The target is an Hpt domain-containing protein from a Planctomycetales bacterium: MTTTTTDAPIYSTLADDPDWAELVEMFVDDVPDRIATIEHSYTSGDRESLRRVAHQLKGAAGSYGFDSVTDVAAQLERAIDTAEPADVIDQATERLIATCQRLRSGTPQ

The starting binder is a nanobody (VHH): DVQLQESGGGLVQAGGSLRLSCAASGSLFDMKMVGWWRQAPGKEREFVARILKDGDIKLADSVKGRFTISIDSAENTLALQMNRLKPEDTAVYYCFANYWFLYWGQGTQVTVSS

The two are predicted to dock like this:
Amino acid sequence: MTTTTTDAPIYSTLADDPDWAELVEMFVDDVPDRIATIEHSYTSGDRESLRRVAHQLKGAAGSYGFDSVTDVAAQLERAIDTAEPADVIDQATERLIATCQRLRSGTPQ
Amino acid sequence: DVQLQESGGGLVQAGGSLRLSCAASGSLFDMKMVGWWRQAPGKEREFVARILKDGDIKLADSVKGRFTISIDSAENTLALQMNRLKPEDTAVYYCFANYWFLYWGQGTQVTVSS
């Protein structure tokens, strides 16, 4: 049985606050560059860089109202910090990328 | 990490002026956005002004025509010139910078007496 991944959009809890909307939009607009950094660090075997971008996302995403990113970024950072097997790090990296790809600015309604 | 330190706050009479400064440990020109928020007693913090990396400036409606935001490249400081101050401008003013993280200063108190 193949599992299907959800690609439902993830919206910020702060997106309907007019003082935060521009900051949320700027965070989301930068996400493709962060994904590219994750992918490069991963494929080059650069675990220090991979850990660093996971740490940055863990620290930043909650401030912009994206706790789901915080959770998956923390999983990847911890997997690297505790030297988990490669397949655990692979899966955590893929979850972080997939979650980041779902981020949207604005509101769903 | 970027560290931000505000200065220039104080007590001023309504109609007066103050100039706030924010010194940064990293280059402000590397930031995607720099600016000022404020928080009055008993209220939520609110946006005041910001500059984008491309130089685009936005001010809150409540301060348009009275406040000016600028960057001093030689001193790597962000400034907020506040003119024709009103009692409702009384607040703690926070410098912020945004590249990937939001970096906040400790705040500087501005008090406008009637």

The site is mostly helical and mixes acidic and hydrophobic side chains. At the start, binder K32 and R50 form salt bridges with target D30 and E22, respectively, while binder M33 rests against target E22, L23 and M26. The nanobody's framework covers target D19 and W20, and its CDR3 reaches target residues including R34, Q56, A60 and Y64.

All structures and effects on binding described here are computed predictions, not laboratory measurements. Numbering is sequential along each chain and follows no antibody scheme. Mutations are always in the binder, and each trial is made on and compared with the working design, the best so far.

Trial 1, L52Q/N98L/W100D, is a large predicted loss. In the starting design, CDR2 residue L52 lies against target M26. In CDR3, N98 contacts target L23 and hydrogen-bonds to Y64, and W100 leans on target R34 and Q56. The variant cannot be placed reliably on the target. Losing two hydrophobic side chains and a hydrogen-bonding amide could all contribute.

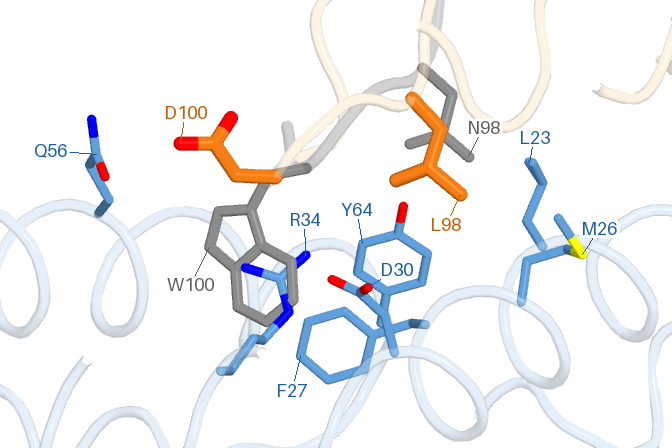
W100D and N98L near target L23, R34, Q56 and Y64, with old side chains gray, new ones orange and target residues blue. Throughout, dashed lines are the polar contacts of just the one model drawn; the text goes by what most predictions agree on, which may be fewer bonds.

Trial 2, F101D, ranks better and becomes the working design. The phenylalanine in CDR3 lies against target Q56, G59 and A60, whereas the aspartate only grazes target R34, Q56, A60 and Y64. A negative charge near R34 may help, but these light contacts do not clearly explain the gain. Binder L52 and N98 also touch the target more lightly in this model.

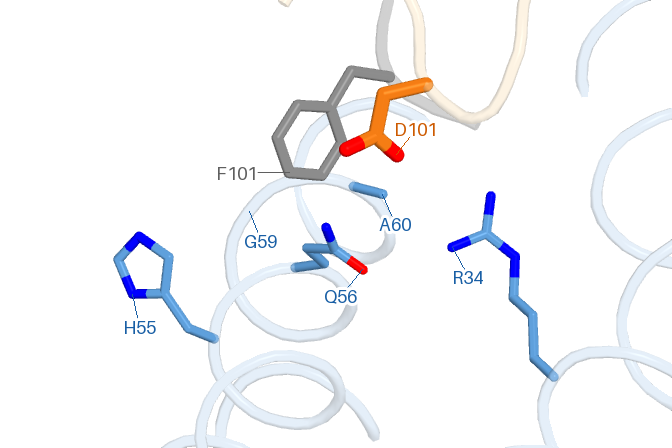
F101D with target R34, Q56, G59 and A60.

In trial 3, W100F leaves the ranking about level and is not kept. Both aromatic residues make a backbone hydrogen bond with target R34, and the phenylalanine also contacts target Q56. In this setting, the smaller ring seems to serve about as well as the larger one.

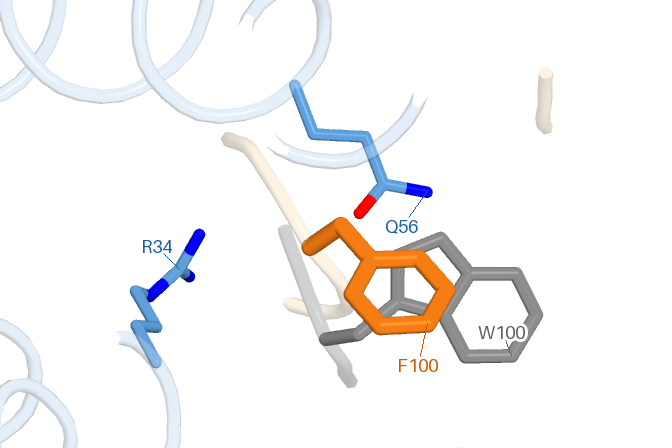
W100F beside target R34 and Q56.

Trial 4 makes K58R in CDR2, with essentially no predicted change. The lysine only brushes target E22, while the arginine forms a salt bridge with it. Binder R50 already pairs with that glutamate, so a second positive partner may add little. The working design keeps K58.

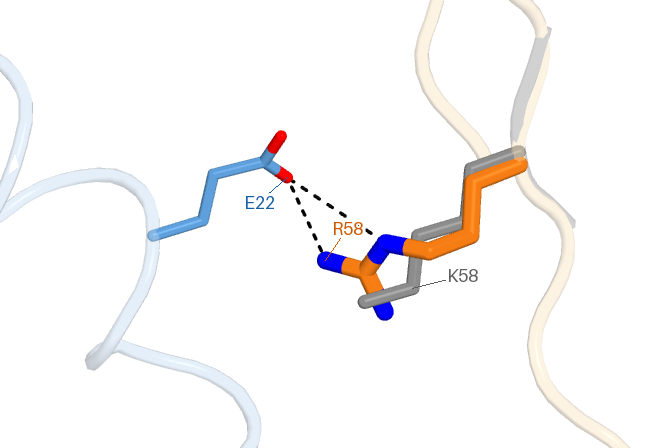
K58R and target E22.

K32H/R50N/L52M, trial 5, ranks far worse. It replaces the CDR1 lysine paired with target D30, the CDR2 arginine paired with target E22, and a leucine at the edge of that glutamate. No dependable complex emerges. Asparagine is neutral and histidine mostly so, making the loss of charge pairing a likely cause, although the mutations are not separated here.

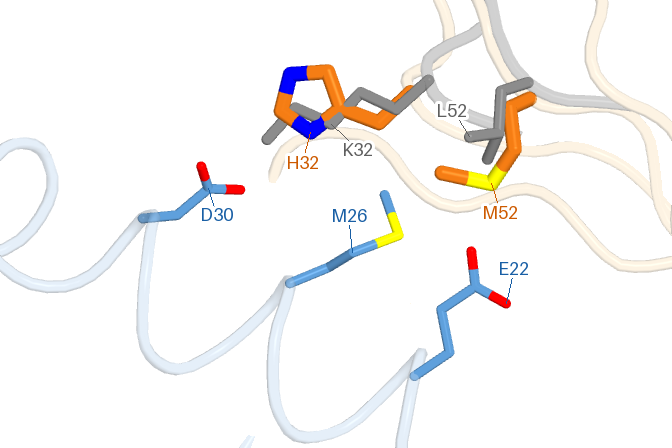
K32H and L52M with target E22, M26 and D30.

Trial 6, F96L, gives a predicted loss. At this position at the base of CDR3, both side chains make only marginal contact with target L23, so the local contacts say little about why. Elsewhere, binder E46 comes close to target D19, and repulsion between the two acids may contribute.

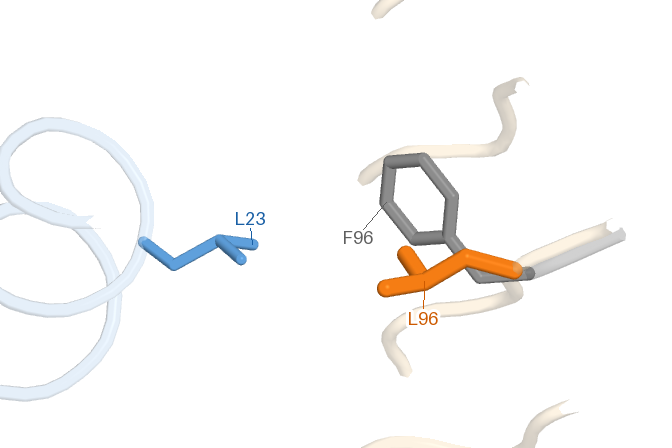
F96L next to target L23.

With L52N, trial 7 ranks worse. The leucine skims target E22, and the asparagine makes no consistent target contact. So small a contact hardly explains the result, though leucine might also support the shape of CDR2 or shelter the nearby salt bridge.

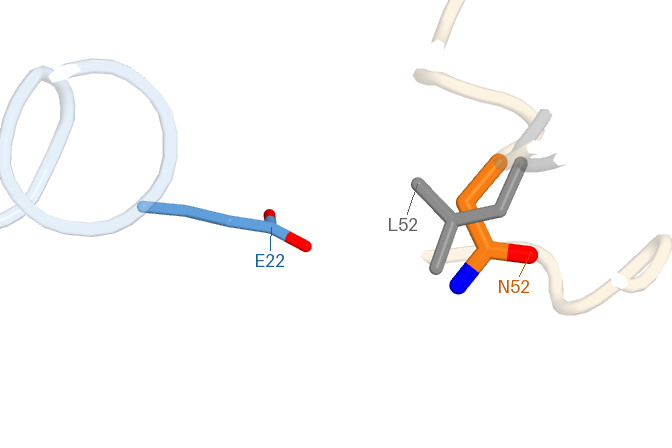
L52N near target E22.

Trial 8 combines R50Q/L52F/N98Y for a large predicted loss. Q50 holds target E22 by a hydrogen bond in place of the salt bridge. Where the old residues at 52 and 98 touch only lightly, F52 lies against target E22 and M26, and Y98 meets target M26, D30 and Y64, hydrogen-bonding to D30. Binder K32 gains packing against target D30 and binder K58 pairs with target E22, while binder M33 loses its contact with that glutamate. Added contacts evidently need not improve a design, and here they may fail to make up for the missing arginine.

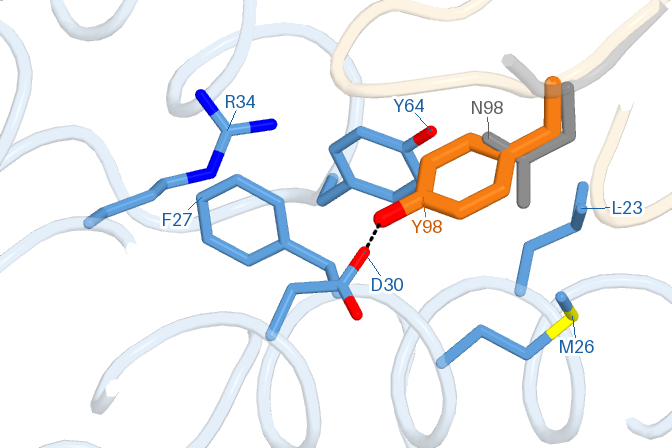
N98Y among target L23, M26, D30 and Y64.

Trial 9, R50I on its own, ranks far worse. Isoleucine has neither the charge nor the reach to replace the arginine's salt bridge with target E22, and the binder has no convincing placement. This single mutation shows that position 50 matters to the prediction, and it suggests a shared cause for the losses in trials 5 and 8.

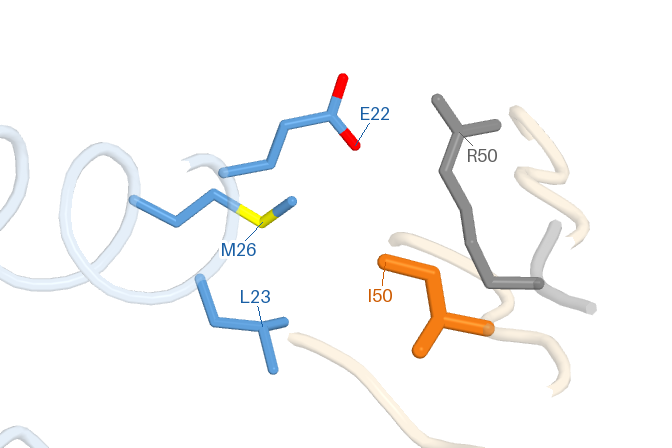
R50I with target E22, L23 and M26.

In trial 10, L102W brings a large predicted loss. The CDR3 leucine fits against target W20 and Y64, a good match of an aliphatic side chain to aromatic surfaces. With tryptophan, the binding geometry is uncertain. Its rigid double ring may be too bulky for this spot.

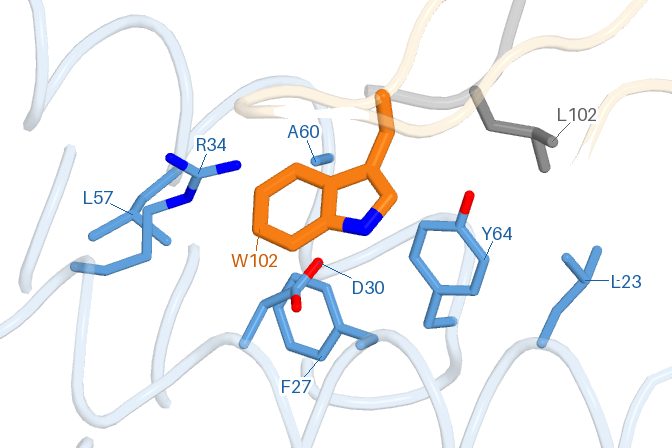
L102W near target L23, F27, L57, A60 and Y64.

Trial 11, R50L/D101A/L102Y, ranks far worse. The replaced residues supply, in order, the salt bridge to target E22, light contacts around target R34 and A60, and packing against target W20 and Y64. The new complex is too uncertain to interpret. Given trial 9, losing R50 could be enough, so little can be concluded about the other two mutations.

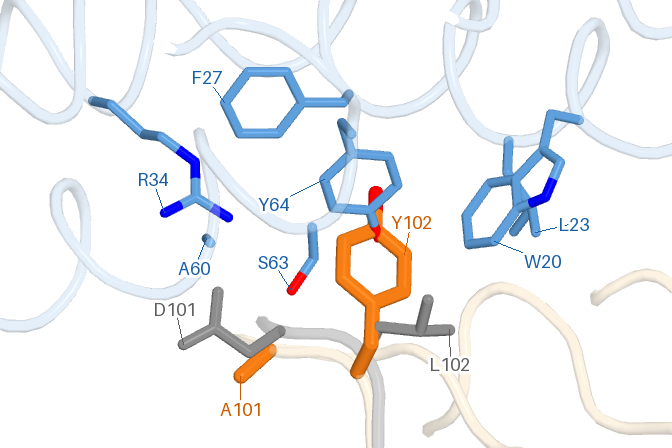
L102Y and D101A, with the variant laid onto the earlier design's pose, near target W20, L23, R34 and Y64.

K32Y in trial 12 is a large predicted loss. The lysine forms a salt bridge with target D30, and with tyrosine the prediction settles on no reliable arrangement. The positive charge is probably what is missed, although the bulk of the ring could also interfere.

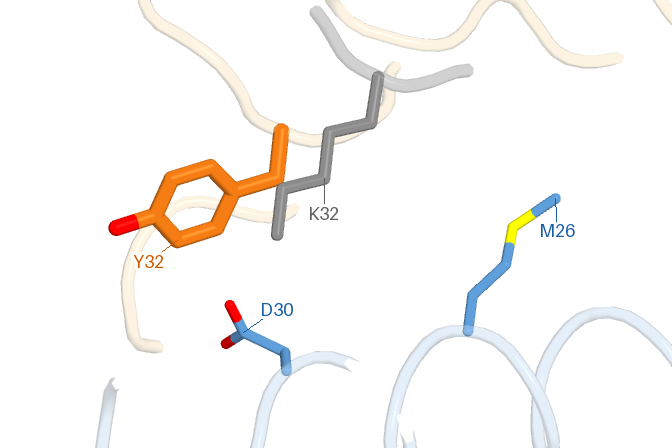
K32Y beside target M26 and D30.

Trial 13 makes L52P/D101A/L102V and ranks far worse. L52 and D101 touch the target only lightly, while L102 sits against target W20 and Y64. The variant yields no trustworthy contacts to compare. Proline may distort CDR2 and valine may be too short to reach the aromatic rings, but no one mutation can be blamed.

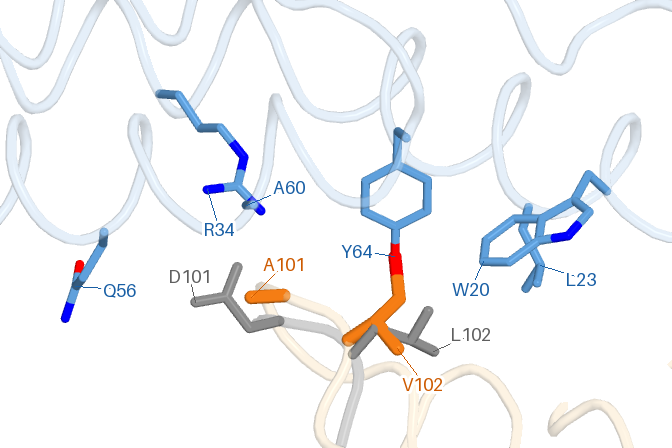
L102V and D101A with target W20, R34, A60 and Y64.

Trial 14, M31F/W100F/D101N, is a predicted gain, and all three mutations enter the working design. Where W100 makes a backbone hydrogen bond with target R34, F100 nestles among target F27, D30, R34, L57 and A60 and makes a backbone hydrogen bond with target Y64. N101 rests on target A60, replacing the aspartate's glancing contacts. In CDR1, neither M31 nor F31 steadily touches the target.

The seating of F100 in a partly hydrophobic pocket is a plausible source of the gain. However, W100F alone is neutral in trial 3, so any benefit from it appears to depend on one or both accompanying mutations.

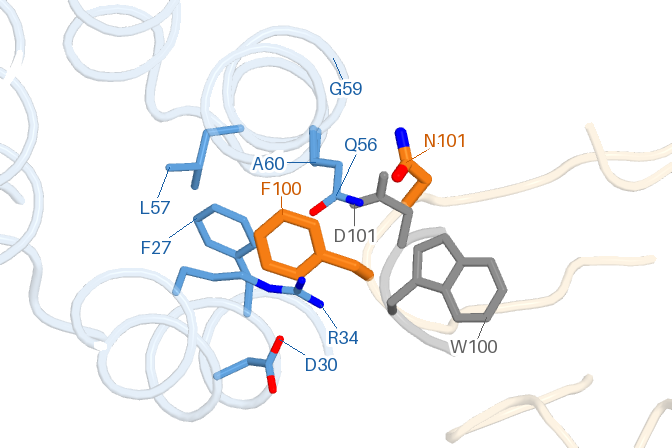
W100F and D101N among target F27, D30, R34, L57 and A60.

In trial 15, Y99D ranks better and is carried forward. The CDR3 tyrosine just reaches target R34, and the aspartate has no stable target contact, while binder F96 now sits more firmly against target L23. The effect may be indirect, perhaps through the way the loop settles.

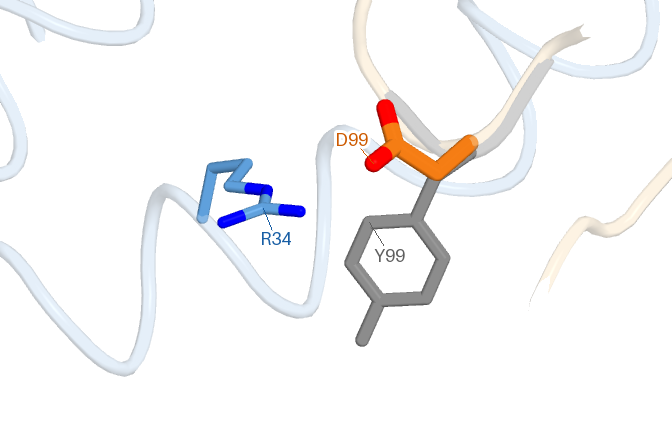
Y99D and target R34.

Trial 16, N98G, produces a predicted loss. The asparagine contacts target L23 and hydrogen-bonds to Y64, and glycine does neither. Binder F96 also loses its packing with target L23, as does binder L102 with target S63. This suggests that the asparagine helps organize CDR3, which a flexible glycine may loosen.

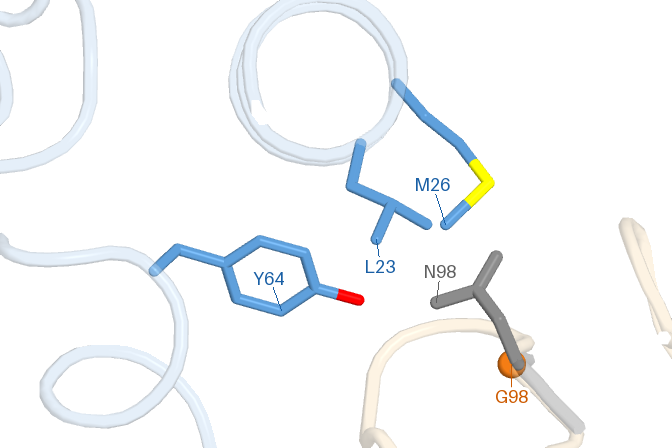
N98G with target L23, M26 and Y64.

F100L ranks worse in trial 17. Of the phenylalanine's contacts with target F27, D30, R34, L57 and A60, leucine retains only R34, and the backbone hydrogen bond with target Y64 is gone. Hydrophobicity alone seems insufficient, with the pocket favoring a larger, flat ring.

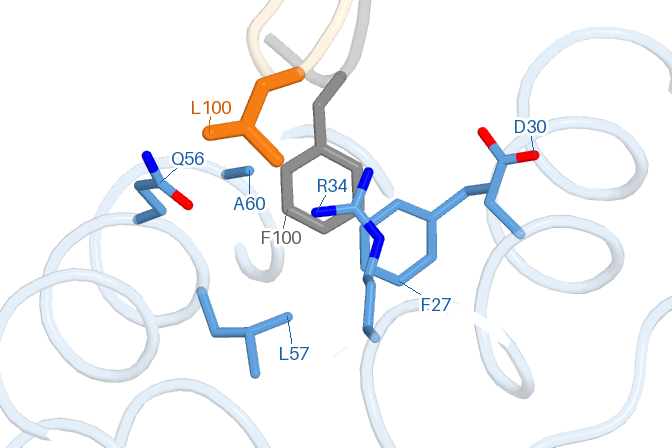
F100L near target F27, D30, R34, L57 and A60.

Trial 18, F100D, gives a large predicted loss. The ring that fills the pocket is removed, and the binder's position becomes uncertain. Although target R34 offers a positive charge, an aspartate here would also face target D30 and the nonpolar F27 and L57, probably a poor setting for a carboxylate.

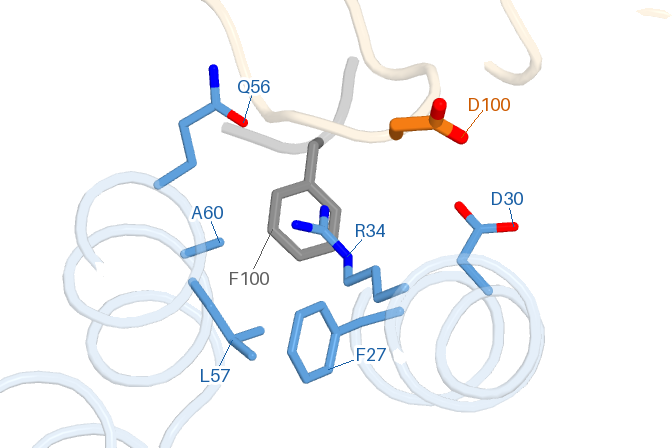
F100D with target F27, D30, R34 and L57.

Trial 19, R50K/D99I/F100Y, ranks far worse. In the working design, R50 pairs with target E22, D99 has no steady partner and F100 occupies the pocket. The variant has no well-defined binding mode. Lysine keeps the charge but lacks arginine's reach and branched hydrogen bonding, isoleucine may alter the loop, and tyrosine adds a hydroxyl that may not fit. Any of these could contribute.

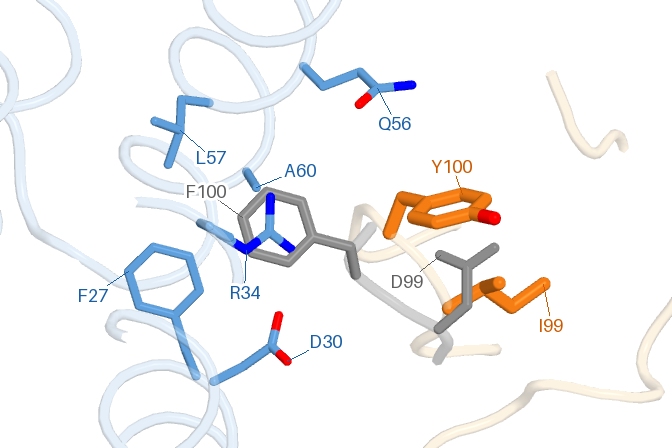
F100Y and D99I near target F27, D30, R34, L57 and A60.

The best design overall comes from trial 15. It carries M31F/Y99D/W100F/F101N relative to the start, ranks far better than the starting nanobody and has a confidently predicted interface.

Its sequence is: DVQLQESGGGLVQAGGSLRLSCAASGSLFDFKMVGWWRQAPGKEREFVARILKDGDIKLADSVKGRFTISIDSAENTLALQMNRLKPEDTAVYYCFANDFNLYWGQGTQVTVSS

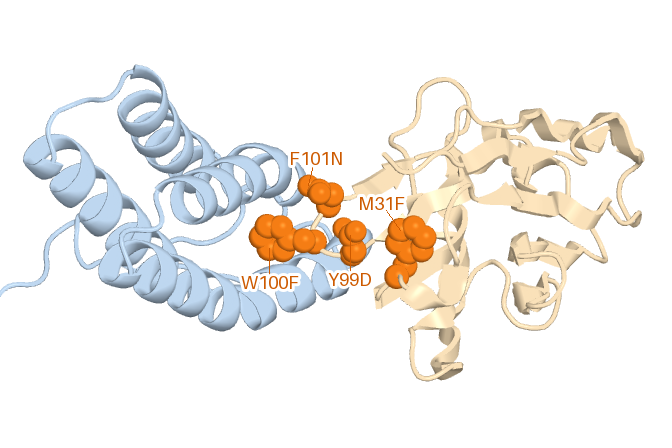
The whole final complex, with the target pale blue, the binder pale orange and the side chains that differ from the start as orange spheres.

Against this target, the predictions favor a binder that meets two acids with positive side chains: K32 for target D30 and R50 for target E22. Between and beside these, they favor hydrophobic cover, with binder M33 and F96 on target L23, and binder L102 against target W20, L23, S63 and Y64. Framework residues W37, F47 and W104 cover the patch at target D19 and W20, though they and M33 are untested by mutation.

In CDR3, the predictions favor phenylalanine at 100 for the pocket lined by target F27, L57 and A60, and asparagine at 98 for its hydrogen bond to target Y64. Small polar residues at 99 and 101 fare better than the starting aromatics, while the contribution of F31 is unresolved. The changes to avoid, by the same predictions, are removing the charge at 32 or 50, putting leucine or aspartate at 100, enlarging L102 to tryptophan, trimming F96 or N98, and exchanging L52 for a small polar side chain.